# Fitting an antibody to an NYN domain-containing protein

The antibody covers a patch built around a short strand, with loops and helices on either side and a mix of charged and nonpolar side chains. This surface belongs to an NYN domain-containing protein from Bacillus sp. UMB0728. Every structure and binding verdict here comes from computation, with nothing measured in the lab.

Target: MGGFRMKKRAAILIDEMNAIKQIHKLGIEGINPWKVFFQTVEKIYINKPTDYRFYGAVISKSLDPERNRKRSRFFNRLSRDGIKVKEGFVVLDHKGALVEKGVDVQLSLDLLELSLKGFDEVIVFSADGDLVPAVHRAQRNGTIVKAILSKNVPAGHLSEAVDEIIRLEDVISHIPSDHKSVRQKKIPNNYKECGVA

Starting antibody Fv: VH: QVQLVQSGAEVKKPGASVKLSCKASGYTFTSYHMNWVRQAPGQGLEWIGRINPKTGFKSYAQKFQGRATLTADESTSTAYMELSSLRSEDTAVYFCARTEKGDYTFFIAYWGQGTLVTVSS VL: DIQMTQSPSSLSASVGDRVTITCRASQSIIERLNWYQQKPGKAPKLLIYAANSLASGVPSRFSGSGSGTDFTLTISSLQPEDFATYYCQQSLTVYRTFGQGTKVEIK

In silico complex, binder last:
């Protein structure tokens, strides 16, 4: 079954944890609301009907009921803004630290699924090289794949696999200042490449 | 040192097809996109299309959609461009050119020497 | 497709002259604009990428400026080897397009 599909569609997939790490290195605490970020990317780089997808984890009520409540409220606000929220979960590792699970897998599966549905292009806000197999599969299905990446992120396998790169700094520069909160301490500007090219 | 060495000049009659080759060396062939660009005598540059040699994904300028076919052979590090239903206005020098990455932008940087295709009756 | 329009189509200049070539995009391409030099019988050579970034080995007399829809290539002091045709090219979309070219000739 594949008789009818939406013509000229795009999607933006944001890995919350990866995205926040990159944004912090630019001296920005956060973007509020996230809808403004999605709309900025769509307006400048896509200019066609675009699905907005946000990938983040939620801690269970049994582990932390207050954090669960806050995360659920945040995710509900994203949904009201028309953003499809894809939830992972949080577990304790062997040292008792909280670790996100399920986010990378869901994003990879969605990238493949969107390509099978005939999406023209998918933009991924992540620097995770583990996405490369999904990127290649989407490309083989005829989908253009782009990544949002900061210059402060070492060049890696994902940057080599995508069809184009959208510089995070360029997107941020088009977001009004009242939607960006400034970090109290500057992020060091001395990271090094991780042995790629 | 990146090198792109193209096949020799071709003379064709209208209605025929031509298949040009571009052999790459000095880099990992599947890590960079390959473009094809042509230039008719006395005219400007015209982008034909681009292929990702890793995945086989192709993009064509609308003018060439349905007539041009881009392929790549990883085992020989060779890109190919086939143009069908040739006409006299297809007479041009055809270049292969590799995409480069810099400052997180993609641009065409390394060019082959060009192949002249002449279409005459 | 994004159309790229260069001005002028040709110009005559003397060695030592300051030369300015403009390029206009049919829609905003941000800074995704490249400049190429081509001499007769040769493949194009990259001069500038991302509007104002000088390619490796290109003399500092070449500079680029602009963003959005309007871009400029400047040669601060024209040299004998700079008589050539210059092309702009947008790289915002995967469907690259070139300007029609500007021929710089000896006066």
């Amino acid at each position: 079954m594949g008789g009818f599909r939406m013509k000229k569609r795009a999607a933006i997939l944001i890995d919350e944890m990866n995205a926040i790490k990159q944004i912090h290195k630019l001296g920005i605490e956060g973007i509020n609301p996230w809808k403004v970020f999605f709309q900025t990317v769509e307006k400048i780089y896509i200019n066609k009907p675009t699905d907005y997808r946000f990938y983040g984890a939620v801690i269970s009520k049994s582990l932390d009921p207050e954090r669960n409540r806050k995360r659920s409220r945040f995710f509900n606000r994203l949904s009201r803004d028309g953003i499809k929220v894809k939830e992972g979960f949080v577990v304790l590792d062997h040292k008792g630290a909280l670790v996100e699970k399920g986010v990378d897998v869901q994003l990879s599966l969605d990238l493949l699924e969107l390509s099978l549905k005939g999406f023209d292009e998918v933009i991924v806000f992540s620097a995770d090289g583990d996405l490369v197999p999904a990127v290649h599969r989407a490309q083989r299905n005829g989908t253009i794949v782009k990544a949002i990446l900061s210059k402060n992120v070492p060049a890696g396998h994902l940057s080599e696999a995508v069809d184009e790169i959208i510089r995070l700094e360029d997107v941020i520069s088009h977001i009004p200042s009242d939607h960006k909160s400034v970090r109290q301490k500057k992020i060091p500007n001395n990271y090094k490449e991780c042995g790629v090219a | 040192q990146v090198q792109l060495v193209q096949s020799g000049a071709e003379v064709k009659k209208p209605g025929a097809s031509v298949k040009l080759s571009c052999k790459a060396s000095g880099y990992t062939f599947t890590s960079y996109h390959m473009n094809w660009v042509r230039q008719a005598p006395g005219q400007g540059l015209e982008w034909i299309g681009r292929i990702n040699p890793k995945t086989g994904f192709k993009s064509y300028a609308q003018k060439f959609q349905g007539r041009a076919t881009l392929t790549a052979d990883e085992s020989t590090s060779t890109a190919y461009m086939e143009l069908s239903s040739l006409r006299s206005e297809d007479t041009a020098v055809y270049f292969c050119a590799r995409t480069e990455k810099g400052d997180y932008t993609f641009f065409i940087a390394y060019w082959g020497q060009g192949t002249l295709v002449t279409v005459s009756s | 497709d994004i159309q790229m329009t260069q001005s002028p189509s040709s110009l005559s200049a003397s060695v030592g002259d300051r030369v300015t070539i403009t390029c206009r995009a049919s829609q905003s391409i941000i800074e995704r604009l490249n400049w190429y030099q081509q001499k007769p019988g040769k493949a194009p050579k990259l001069l500038i990428y991302a509007a104002n970034s000088l390619a490796s080995g290109v003399p500092s007399r070449f500079s680029g400026s602009g963003s959005g829809t309007d871009f400029t290539l400047t040669i601060s002091s024209l040299q004998p080897e700079d008589f050539a045709t210059y092309y702009c090219q947008q790289s915002l979309t995967v469907y690259r397009t070139f300007g029609q070219g500007t021929k710089v000739e000896i006066k």

H: and L: mark the binder's heavy and light chains, and unprefixed residues are the target's. Numbering is sequential along each chain. Each step modifies the best design so far and is compared with it.

## Step 1: H:N52->M + H:K101->Q + H:Y104->I + H:F106->E

What happens when both aromatic rings in CDR-H3 go, alongside two peripheral swaps?

Prediction: a large loss, with no reliable binding pose. Originally, H:Y104 lies against L149, I165 and R167 and hydrogen-bonds to the V153 backbone, which isoleucine's side chain cannot do. H:F106 covers D163, E164 and I165, where glutamate would probably be repelled. H:N52 and H:K101 only graze the target. The starting design stays.

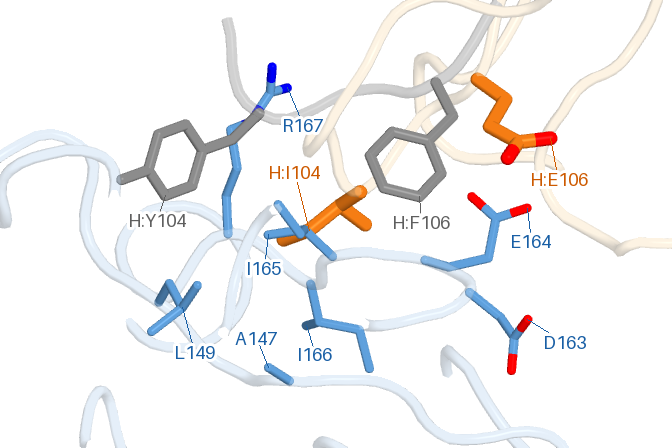
H:Y104->I and H:F106->E near L149, E164 and I165, with the variant overlaid on the earlier pose (old side chains gray, new orange, target blue). Throughout, dashed lines are the polar contacts of just the one model drawn; the description keeps to bonds found in a majority of the models.

## Step 2: H:T55->H + H:F57->I + H:Y104->I + L:E31->N

How do swaps spread over three loops fare?

Prediction: the modelled interface deteriorates sharply, leaving placement uncertain. The swaps disturb H:T55 against the H136–R140 helix, H:F57 against Q139, G142 and I144, and again H:Y104. Removing L:E31's negative charge near D170 might help, but any benefit is hidden. Nothing carries forward.

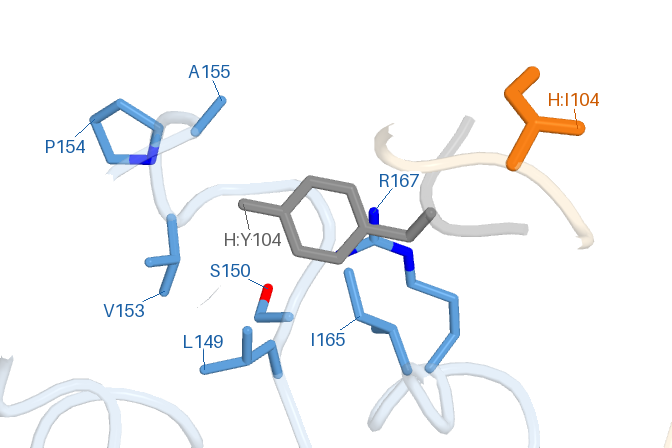
H:Y104->I among L149, V153, I165 and R167.

## Step 3: H:H33->K + H:R50->S

Can a positive charge move from CDR-H2 to CDR-H1?

Prediction: the pair is computed to be strongly unfavorable and is dropped. H:R50 forms a salt bridge with E164 that serine cannot keep. Lysine replaces a histidine resting on D163 and might seem a good partner for it, but no dependable pose emerges to show one.

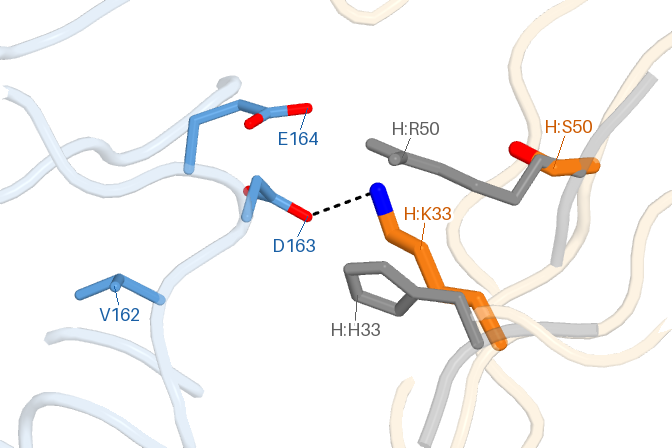
H:H33->K and H:R50->S beside V162, D163 and E164.

## Step 4: H:F57->N + H:F106->L

What if two phenylalanines give way to smaller side chains?

Prediction: a large loss, and the antibody cannot be placed with confidence. Asparagine offers less nonpolar surface to Q139 and I144, while leucine may fit the D163–I165 stretch less well than a flat ring. Either could be responsible, and neither is kept.

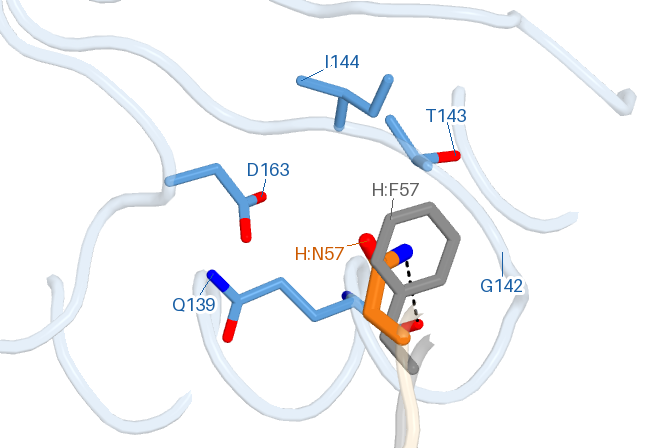
H:F57->N near Q139, G142 and I144.

## Step 5: H:S31->K + H:T55->R

How does extra positive charge fare on the heavy chain?

Prediction: the modelled interface deteriorates. Lysine, like the serine before it, only brushes E160. H:R55 hydrogen-bonds to H136, but gives up threonine's snug contacts with Q139 and R140 and brings like charge close to R140. H:R50 gains a salt bridge with D163, while H:K54 leaves H136 and H:F57 shifts from G142 and I144 to R140. Repulsion and rearrangement plausibly outweigh the new bonds, and the starting design stands.

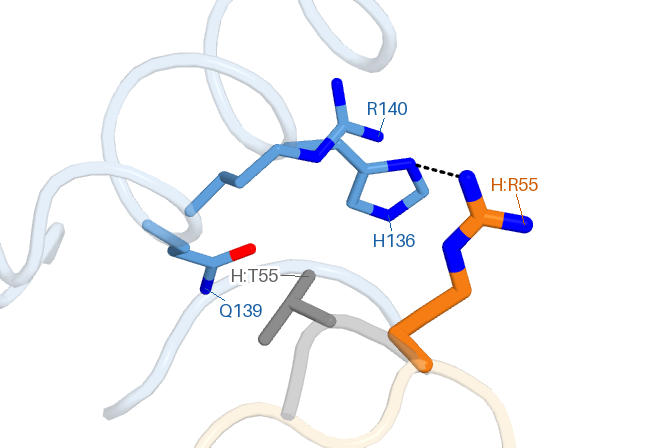
H:T55->R facing H136, Q139 and R140.

## Step 6: H:R50->H + H:K54->S + H:T105->E + H:F106->H

What comes of reworking CDR-H2 and CDR-H3 together?

Prediction: the set is strongly deleterious in the model and yields no trustworthy pose. Shorter, mostly neutral histidine is unlikely to preserve H:R50's bridge to E164. H:K54's contact with H136 and H:F106's cover over the strand are also at risk. Glutamate could in principle attract R167, which H:T105 grazes, but the set is discarded.

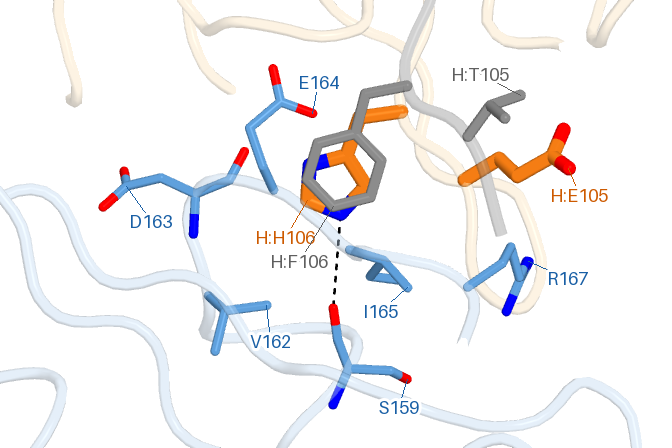
H:F106->H and H:T105->E near D163, E164, I165 and R167.

## Step 7: H:D103->Y + L:R32->W

Can aromatic rings stand in for charges around R167?

Prediction: a large loss, without a credible pose. H:D103 forms salt bridges with K151 and R167, which neutral tyrosine cannot replace. Tryptophan removes L:R32's like charge near R167, but probably also its hydrogen bond to the I165 backbone. Both original residues stay.

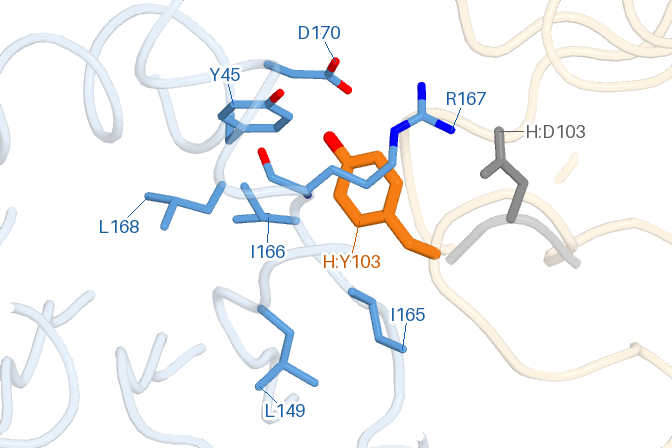
H:D103->Y near L149, I165 and R167, with the variant overlaid on the earlier pose.

## Step 8: H:H33->F + L:L92->F

What does a new phenylalanine on each chain do?

Prediction: the modelled interface improves. L:F92 keeps leucine's contact with Y45, offering a broader surface to that ring. H:F33 only skims E160, V162 and D163, whereas histidine sat firmly on D163. H:R50 gains a hydrogen bond to the D163 backbone, though H:T55 loses Q139 and R140 and H:F57 loses I144. These mixed changes do not pinpoint the cause. Both swaps enter the best design so far.

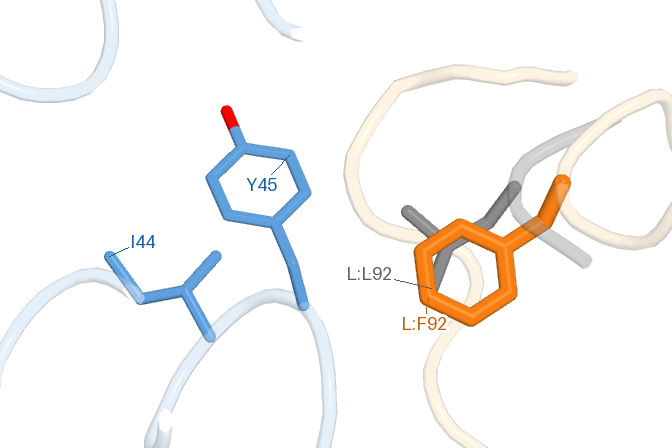
L:L92->F beside I44 and Y45.

## Step 9: H:R50->H + H:F106->K

Can lysine in CDR-H3 take over from arginine in CDR-H2?

Prediction: the combination is computed to be highly unfavorable, with no settled pose. H:R50 now forms salt bridges with both D163 and E164, so losing it is a likely cost. Lysine replaces the ring over that same stretch, but its own effect cannot be separated. The step 8 design remains.

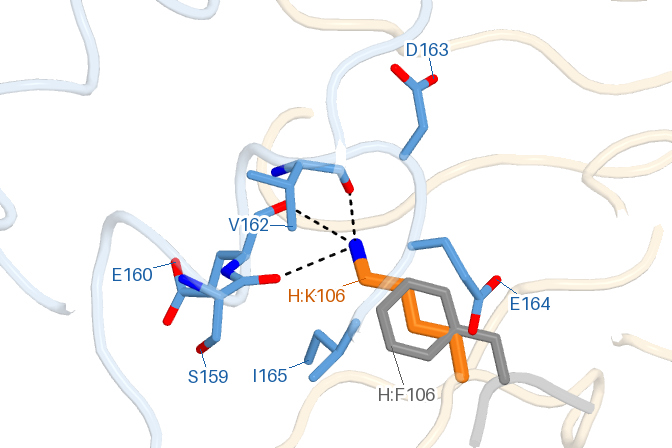
H:F106->K near S159, E160 and V162 through I165.

## Step 10: H:S31->P + L:S91->R

How much freedom is there at two lightly engaged serines?

Prediction: a large loss, and the pose becomes unreliable. H:S31 just reaches E160 and L:S91 just reaches E164, so lost contacts explain little. Proline may distort CDR-H1, or arginine may crowd a site where H:R50 and L:R96 already pair with E164. Both serines stay.

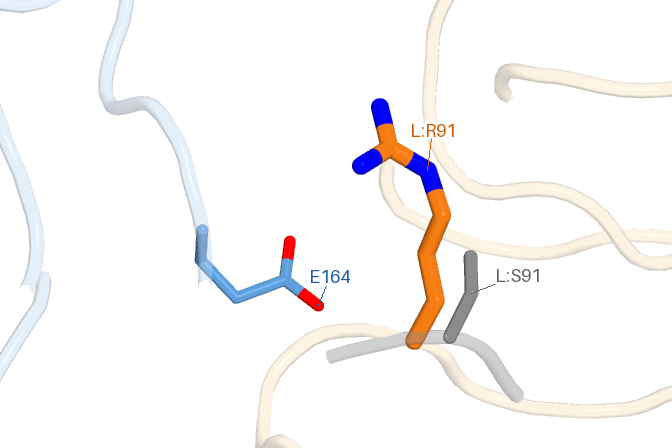
L:S91->R next to E164.

## Step 11: H:F57->A + H:K101->L + L:I30->L + L:A55->G

What follows from trimming two side chains and adding two leucines?

Prediction: the set is beneficial in the model. H:L101 nestles against S159 and I165, where lysine merely brushed E160. L:L30 keeps isoleucine's Y45 contact and adds D170. H:A57 still touches Q139 without the ring, and L:G55, like alanine, has no lasting target contact.

Elsewhere, H:N52 hydrogen-bonds to Q139, H:K54 makes a backbone hydrogen bond with R140, and H:T55 regains Q139, although H:F106 leaves D163. Closer packing and a better-seated CDR-H2 may explain the gain. All four swaps carry forward.

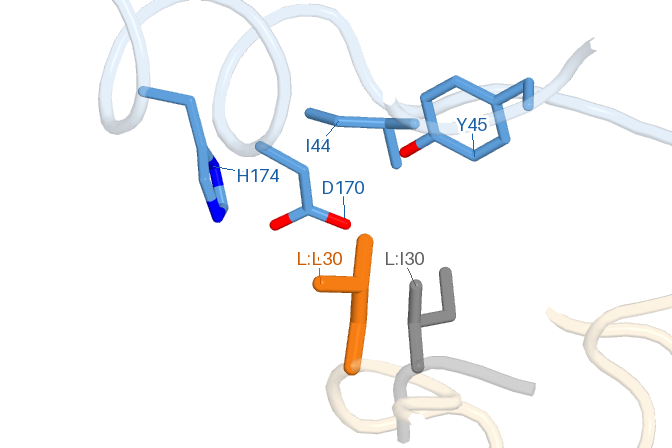
L:I30->L among I44, Y45, D170 and H174.

## Step 12: H:T55->N + H:F106->L

Are two seemingly modest swaps tolerated?

Prediction: the modelled interface deteriorates badly. H:N55 leaves threonine's seat on H136, Q139 and R140 and only glances off T143 and D163. H:L106 loses phenylalanine's contacts with E164 and I165 and finds no stable partner. The H:K54–R140 hydrogen bond and H:D103–R167 salt bridge also vanish, suggesting a wider shift. The step 11 design stays.

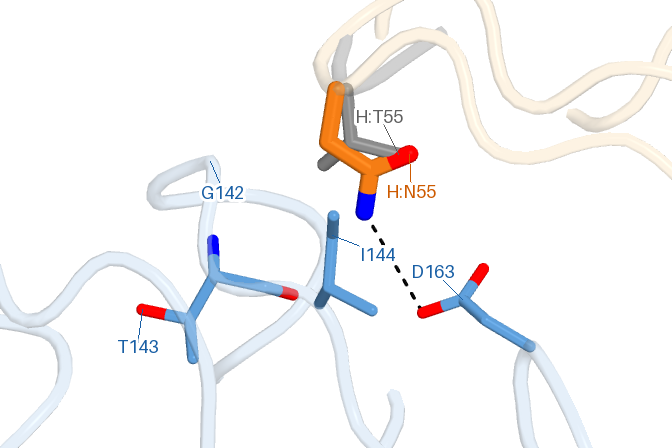
H:T55->N near T143 and D163, with the old binder overlaid on the new pose.

## Step 13: H:S31->D + H:D103->G + H:F106->D + L:Y95->V

What happens when the negative charges are redistributed?

Prediction: a large loss, with no convincing placement. Glycine removes H:D103's salt bridges to K151 and R167. The new aspartates would sit near E160 and E164, probably inviting repulsion. L:Y95 has only a faint contact with I144 to lose. None of these swaps is kept.

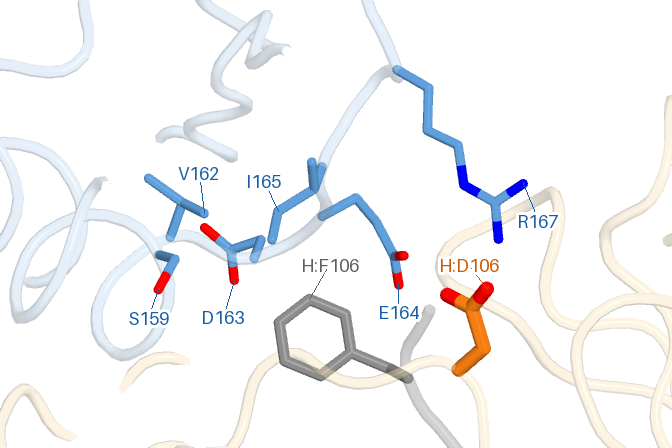
H:F106->D near D163, E164 and I165, with the variant overlaid on the earlier pose.

## Step 14: H:K58->T + H:F106->K

How does lysine at H:106 fare with a different accompanying swap?

Prediction: a gain, and both swaps are kept. H:K106 trades phenylalanine's packing on E164 and I165 for hydrogen bonds to the backbone of S159, E160 and V162. Carbonyls at a helix end are natural partners for lysine's positive tip. H:58 has no persistent target contact before or after, so lysine is the likelier contributor. Unlike in step 9, H:R50 is intact, though the step 11 swaps are also present.

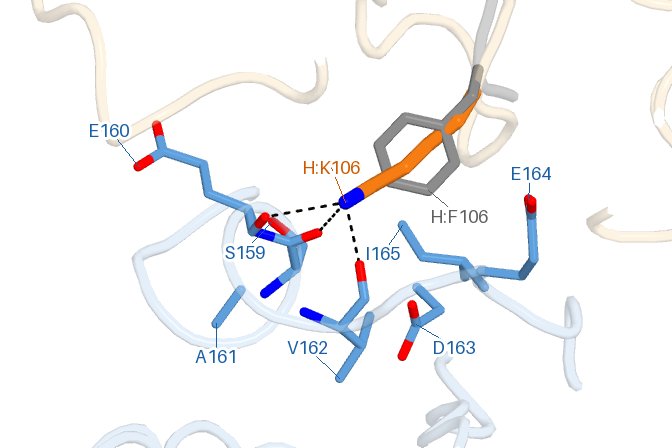
H:F106->K beside S159, E160 and V162.

## What this target wants from a binder

The best design overall comes from step 14 and includes the swaps from steps 8 and 11. Its interface is confidently modelled and predicted to be far better than the starting one.

Final design: VH: QVQLVQSGAEVKKPGASVKLSCKASGYTFTSYFMNWVRQAPGQGLEWIGRINPKTGATSYAQKFQGRATLTADESTSTAYMELSSLRSEDTAVYFCARTELGDYTKFIAYWGQGTLVTVSS VL: DIQMTQSPSSLSASVGDRVTITCRASQSILERLNWYQQKPGKAPKLLIYAANSLGSGVPSRFSGSGSGTDFTLTISSLQPEDFATYYCQQSFTVYRTFGQGTKVEIK

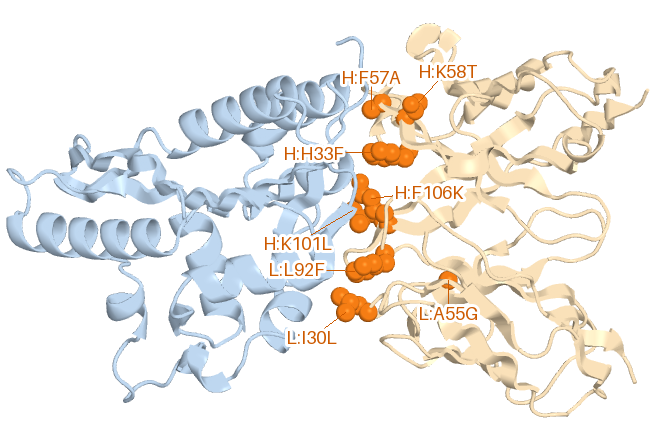
The final complex, with the target pale blue, the binder pale orange and side chains that differ from the start as orange spheres.

The predictions favor matching the charges around the central strand: arginines at H:50 and L:96 for the acidic D163–E164 stretch, and aspartate at H:103 for K151 and R167. They also favor side chains that reach exposed backbone, with lysine at H:106, tyrosine at H:104 and arginine at L:32.

Around these, the preferred design uses nonpolar packing: H:L101 on I165, H:F33 on V162, and L:L30 and L:F92 on Y45. The H136–R140 helix takes compact H:T55 and H:A57, with hydrogen bonds from H:N52 and H:K54.

The predictions discourage removing H:R50, H:D103 or H:Y104, placing arginine beside R140, and putting an acid or leucine at H:106. Since every swap came with others, these single-position lessons remain inferences.